# Recognizing a sheet and its loops on a Pseudomonas fimbrial protein

A binder for this Pseudomonas fimbrial protein faced a mixed surface: aromatic and aliphatic side chains on β-strands, bordered by loops bearing prolines, charges and exposed backbone. Covering such a site means displacing water from the nonpolar groups without leaving the polar ones short of partners.

Target sequence: MKKSLIAFATLAALSASAMHAQASDGTINFNGKVQDVTCTIKINGAGTGDGTVTLPTVSKTSLAGVGTTGGDTTFTIDLSGCTGSEVSGNPGVAVFFEPGANVTSQGRLKNIGSGAPEVDLAIFRNGSALQLGAAPASAFTNISGTGASMPFTVKYYSNSATPSAGEVKSSVTYSIVYP

Starting design, a 69-residue minibinder with three helices: METEEEKIRRLKREQAIAFIRLVFSLKVKDPEKKAKEMNKEFEEFLKNAKNPDEEIEKFLKKLKKKLKQ

Modelled complex:
């Protein structure tokens, strides 16, 4: 939760502070955008932007050892039906996995299921683990035609030489960010 | 109203969105790679900082100059 979150947490707030160290009480800078691009969002190409990803059952011995992963399961966040004046220009788009109650300081998802407290869920993008809840955890692509698809892999992640058996459940919210 | 935890999460979200838009503003070929590079530089910066709050202010001034183009 430290380095990347501090960088992103302070960008807007410290910009105001840094500009306003002198005689006036300060200036607040507001940066934002009203976007005219709108897309339908689905998980694994179906349903709504709220989806469920089910990992396979694995043995606790397959997760023996700190840093051991398993149960690799792909999912996509899909944009379709994108409309807006800028869509034909293939604009950029990003997915940001938000901070939340289940997001650990290591950028993984803690297990809120029964048992297996040593097992987290880790999300990977292009072969690298994401630090969830921080902006570097963002996936970037371009809208092409009227859509985009961003693949991820979720894995069990063990924090123990001898993890316990049990249910693994968790959740994370995400945002789509347009330029 | 918002709890303290909800406020912190909202601020983190807003700051992350601002960072992502900064990356888009740089108009690079591979924004995902650029974002990773910028984060790695910032992490190394924070790891070596003696006064993190002051060093964060310096870093943000540098980014602000970059945004003015």
């Amino acid at each position: 939760m430290k380095k990347s979150l501090i960088a992103f947490a302070t960008l807007a707030a410290l910009s105001a502070s840094a500009m306003h160290a002198q005689a006036s009480d300060g200036t607040i800078n507001f940066n934002g955008k009203v976007q005219d691009v709108t897309c339908t969002i689905k998980i694994n190409g179906a349903g709504t932007g709220d989806g469920t990803v089910t990992l396979p059952t694995v043995s606790k011995t397959s997760l023996a050892g700190v840093g051991t992963t398993g149960g690799d399961t792909t999912f996509t966040i899909d944009l379709s039906g994108c409309t807006g004046s800028e869509v034909s220009g293939n604009p950029g788009v990003a997915v940001f996995f938000e901070p939340g109650a289940n997001v650990t300081s290591q950028g993984r998802l803690k297990n809120i299921g029964s048992g297996a407290p040593e097992v987290d869920l880790a999300i990977f993008r292009n072969g690298s683990a994401l630090q969830l809840g921080a902006a570097p955890a963002s996936a970037f692509t371009n809208i092409s035609g009227t859509g985009a698809s961003m693949p991820f892999t979720v894995k069990y992640y063990s924090n123990s030489a001898t993890p316990s058996a049990g249910e693994v459940k968790s959740s994370v919210t995400y945002s789509i960010v347009y330029p | 109203m918002e709890t303290e935890e909800e406020k912190i999460r909202r601020l983190k979200r807003e700051q992350a969105i601002a960072f992502i838009r900064l990356v888009f503003s740089l108009k690079v070929k591979d924004p995902e790679k650029k974002a990773k590079e910028m984060n790695k530089e910032f992490e190394e910066f924070l790891k070596n900082a003696k006064n993190p709050d002051e060093e964060i202010e310096k870093f943000l001034k540098k980014l602000k100059k970059k945004l003015k183009q």

All structures and binding outcomes here were predicted, with no affinity measurements behind them.

Initially, binder helix 1 laid A16, I17, I20, V23 and F24 across the target's nonpolar patch around F96, F140 and V177. Helix 2 reached target P136 and F140, and all three helices touched the target's N-terminal segment. Each round mutated the working design, the best so far, and was judged against it.

## The nonpolar patch and the N-terminal segment

Round 1 introduced A18W/F24V/P31F, and predicted binding was far weaker. Binder F24 had covered target G92, V93, A94, F140 and P179, binder P31 had touched F140, and A18 had lacked a steady partner. The variant could not be placed reliably. Valine may have left the patch underfilled, but either bulky addition could also have interfered.

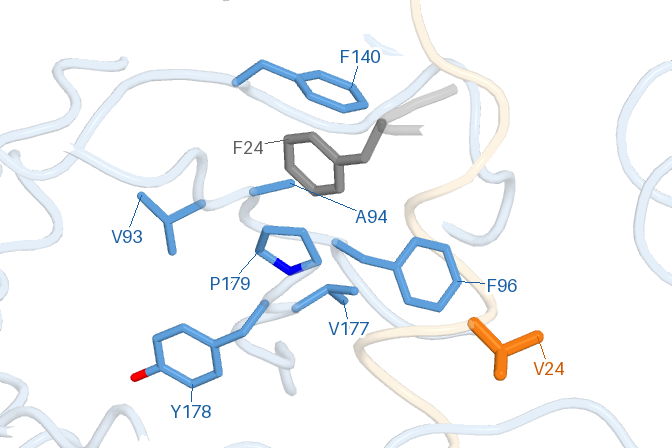
F24V is overlaid on the earlier pose near target V93, F140 and P179, with the old side chain gray, the new one orange and target residues blue. Each close-up shows one of several predicted models, with close polar atoms joined by dashes; the text counts only contacts that most of the models share.

In round 2, F24R/N39R made the design much less likely to bind, by the model. Binder F24 had occupied the nonpolar patch, and N39 had rested against target P136. No dependable complex emerged, plausibly because arginine is costly to dehydrate against uncharged surfaces.

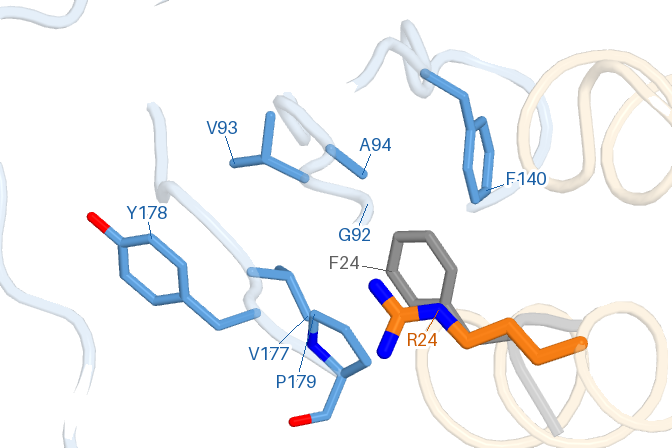
F24R is overlaid on the earlier pose beside target V93, F140 and P179.

Round 3 tested F42L/K47M, which greatly reduced predicted binding. Binder F42 had touched target A7, whereas K47 had made no lasting contact. The variant's placement was uncertain, and these sparse contacts did not explain so large a loss.

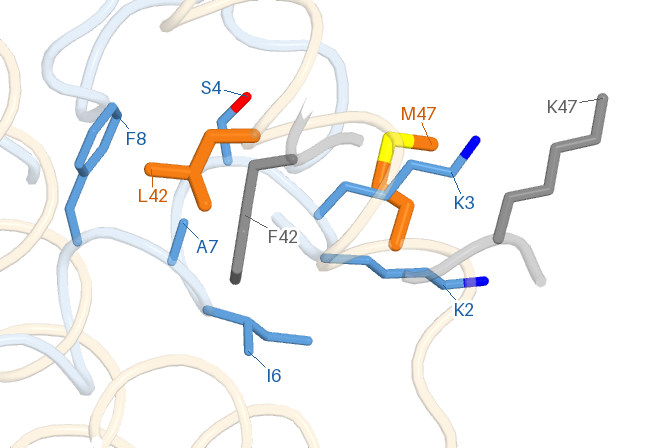
F42L/K47M is superimposed on the earlier pose near target I6, A7 and F8.

With Q15Y/F24L in round 4, predicted binding improved, and this became the working design. In a shifted pose, binder L24 kept most of phenylalanine's partners, giving up target A94 and adding V177 and Y178. Binder Y15 lost glutamine's contacts with target F8 and A9, and binder R21 lost its hydrogen bond to the Y178 backbone. Branched leucine may have fitted the patch better than a flat ring, although neither mutation was tested alone.

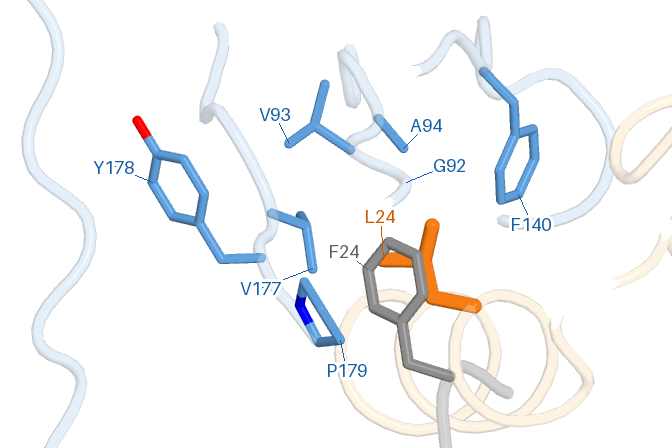
F24L is shown among target V93, F140, V177 and Y178.

## The flanking loops and outer contacts

Round 5 brought E4L/F19I/N39L, and predicted binding fell sharply. Binder F19 had lain against target A135 and P136, with binder N39 also against P136, while E4 had no regular partner. No reliable arrangement was found, perhaps because the fit to this loop was disturbed from two helices at once.

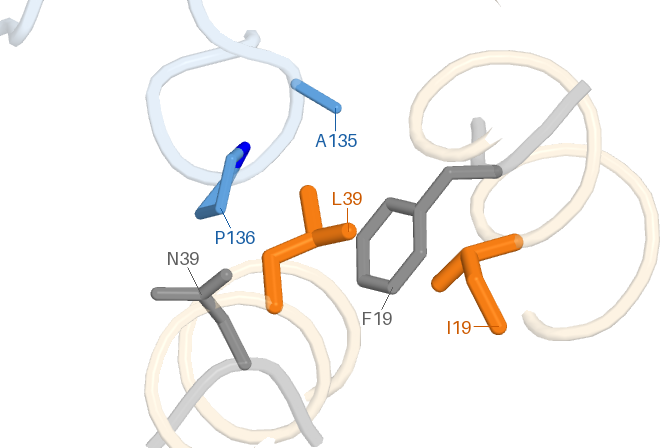
F19I/N39L is overlaid on the earlier pose beside target A135 and P136.

After L11M/K64Y in round 6, the modelled design was far less likely to bind. The binder's L11 had only grazed the target's L11 and S15, and binder K64 had no persistent contact. The variant had no trustworthy placement, and the earlier contacts offered no clear reason.

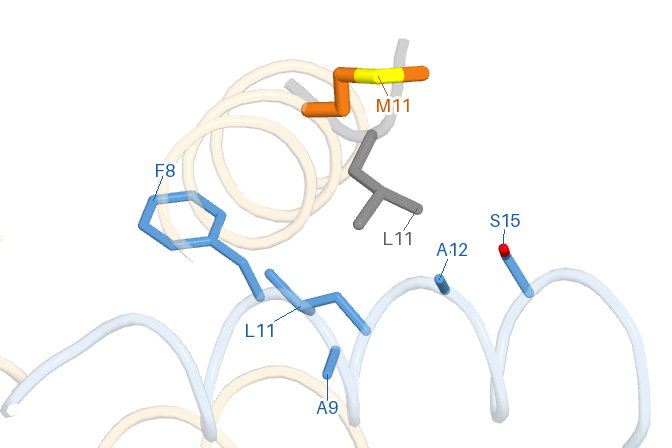
L11M is superimposed on the earlier pose near target L11 and S15.

Round 7, K12Q/E32R, gave much weaker predicted binding. Binder K12 had merely brushed target P99, but binder E32 had formed a salt bridge with target R125 and hydrogen bonds to N126 and the F140 backbone. Reversing its charge could have turned attraction into repulsion, though the new complex was too uncertain to show this.

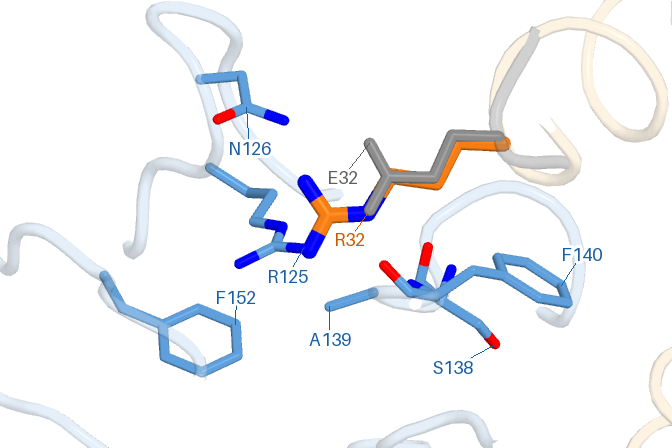
E32R is overlaid on the earlier pose near target R125, N126 and F140.

Round 8 combined R9Y/K27G/E54K; predicted binding was stronger, and all three were carried forward. Binder R9 had leaned on target P99, G100 and A101. With the pose shifted, Y9 lay against P99 and G100 and hydrogen-bonded to the backbone of G100 and A101. A ring bearing a hydroxyl plausibly suited a loop offering proline and open backbone. Binder positions 27 and 54 had no steady contacts before or after, but could have contributed indirectly.

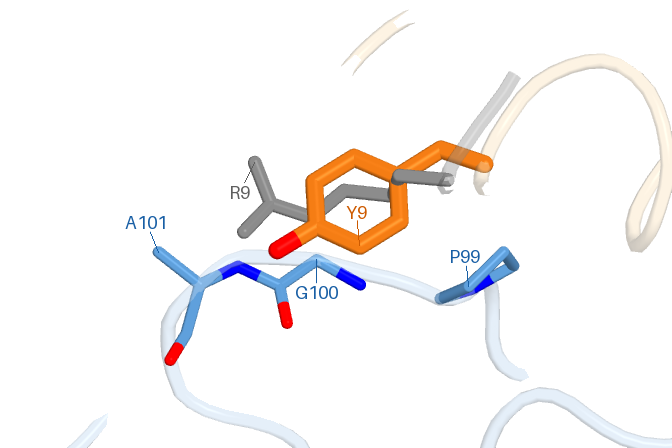
R9Y is shown beside target P99, G100 and A101.

In round 9, F19S/R21A greatly reduced predicted binding. Binder F19 had contacted target A135, and binder R21 had touched target K33 despite their like charges. The variant could not be positioned with confidence. Any relief from repulsion was apparently outweighed, perhaps by the packing lost on shortening both side chains.

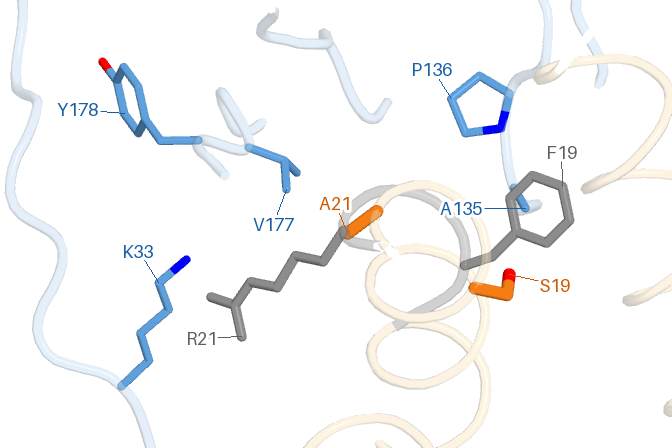
F19S/R21A is superimposed on the earlier pose near target K33, A135 and P136.

## The sheet face around target F96 and F140

Round 10 introduced A16T/N39E, and predicted binding was weaker. The pose shifted, with binder T16 retaining alanine's contacts with target F96 and A135 and adding A134. Binder E39 touched target P136 but lacked asparagine's hydrogen bond to the A135 backbone. That loss, or threonine's extra bulk, may have outweighed a regained salt bridge between binder E32 and target R125.

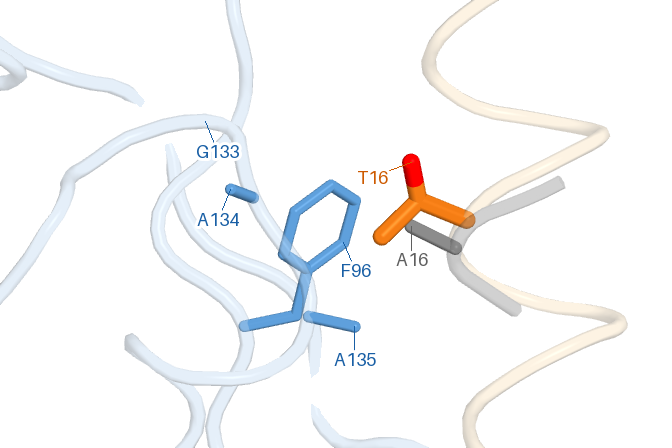
A16T is shown with target F96, A134 and A135.

With F19D/I20F in round 11, the design was much less likely to bind, by the model. Binder I20 had nestled among target F96, P136, F140 and V177, with binder F19 against target A135. No credible pose remained. Phenylalanine may have crowded the sheet, while aspartate may have put charge against a nonpolar loop.

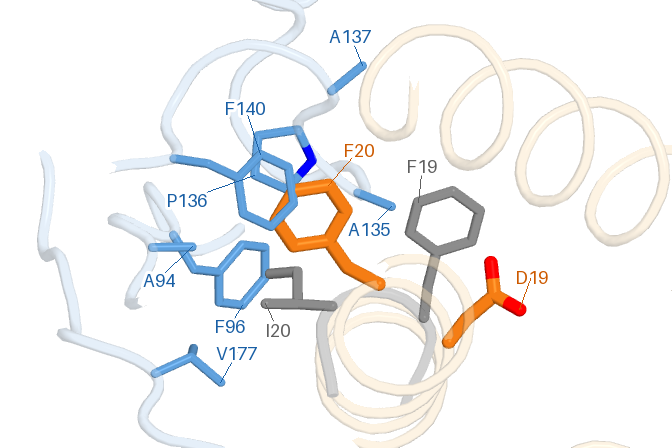
F19D/I20F is overlaid on the earlier pose near target F96, A135, F140 and V177.

Round 12 tested Y15W/I20Y/N39V, and predicted binding dropped steeply. Binder Y15 had by then been touching target A135, whose backbone was hydrogen-bonded to binder N39, and binder I20 had sat on the sheet. The new arrangement was unresolved. A ring at position 20 may again have been too large, and valine's side chain could not replace the hydrogen bond.

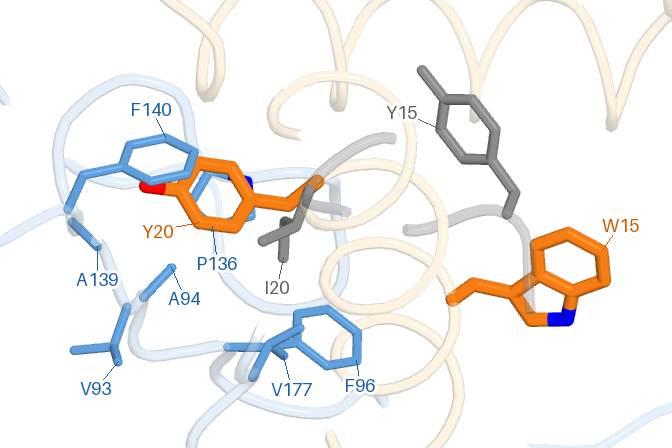
Y15W/I20Y is superimposed on the earlier pose near target F96, P136 and F140.

In round 13, A16G/K34Y improved predicted binding and gave the next working design. Binder G16 only skimmed target F96 and A135, where alanine had sat firmly, and neither residue at binder position 34 made steady contact. Elsewhere, binder Y9, R13 and R21 gained contacts with target A101, P99 and P179, respectively, while losses included Y9's hydrogen bond to target G100. Together with round 10, this suggested little room at position 16, but the contacts did not settle which mutation helped.

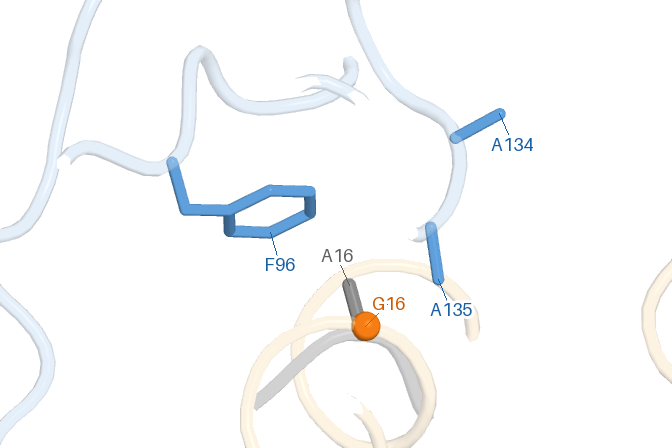
A16G is shown with target F96, A134 and A135.

Round 14 brought V23M/L24Y, and predicted binding was far weaker. In a shifted pose, binder M23 lost valine's contact with target F140. Binder Y24 hydrogen-bonded to the target's G92 backbone and still touched F140 and P179, but gave up V93, V177 and Y178. The new bond apparently could not repay the lost nonpolar contact.

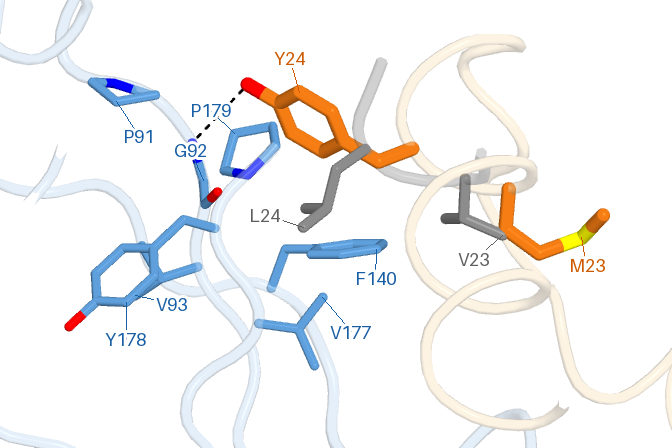
V23M/L24Y is shown near target G92, F140 and P179.

In round 15, I17L/V23L/S25M greatly reduced predicted binding. The binder adopted a different pose, in which its L17 kept target F96 but lost V177. Binder position 23 still met target F140, and position 25 still only brushed target P179. Even a change in branching may have upset the fit, though its effect was not isolated.

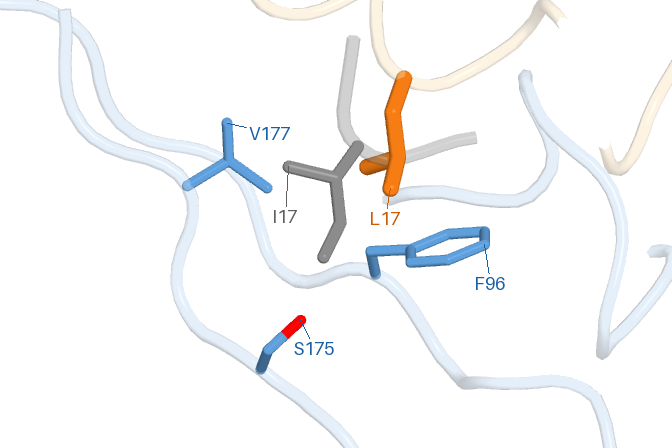
I17L is shown beside target F96, S175 and V177.

## The interface as a whole

The best design came from round 13. It carried R9Y/Q15Y/A16G/F24L/K27G/K34Y/E54K, had a confidently modelled interface, and was predicted to be far more likely to bind than the starting design.

Final sequence: METEEEKIYRLKREYGIAFIRLVLSLGVKDPEKYAKEMNKEFEEFLKNAKNPDKEIEKFLKKLKKKLKQ

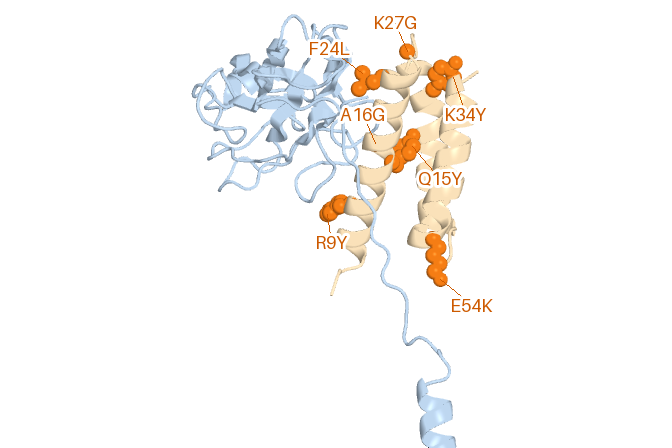
The final complex is shown with the target pale blue, the binder pale orange and side chains that differ from the start as orange spheres.

The predictions favored a helix presenting branched aliphatic side chains to the sheet: binder I17 and I20 against target F96 and V177, binder I20 and V23 against target F140, and binder L24 between target G92, V93, F140 and V177 to P179. A minimal residue was favored at binder position 16.

Around this core, the preferred design set its Y9 on the target's P99 to A101 loop and its K12 on P99, while its R13 formed a salt bridge with target E98 and a hydrogen bond to S175. The target's A135 and P136 were covered by the binder's aromatic F19, with the amide of binder N39 bonding to the A135 backbone and binder P31, E32 and A35 resting on P136.

The predictions disfavored variants with rings at binder position 20, valine, arginine or tyrosine at 24, larger residues at 23, charge reversal at 32, or replacements for I17, F19 or N39. Because every round combined mutations, these preferences remained inferences about individual positions.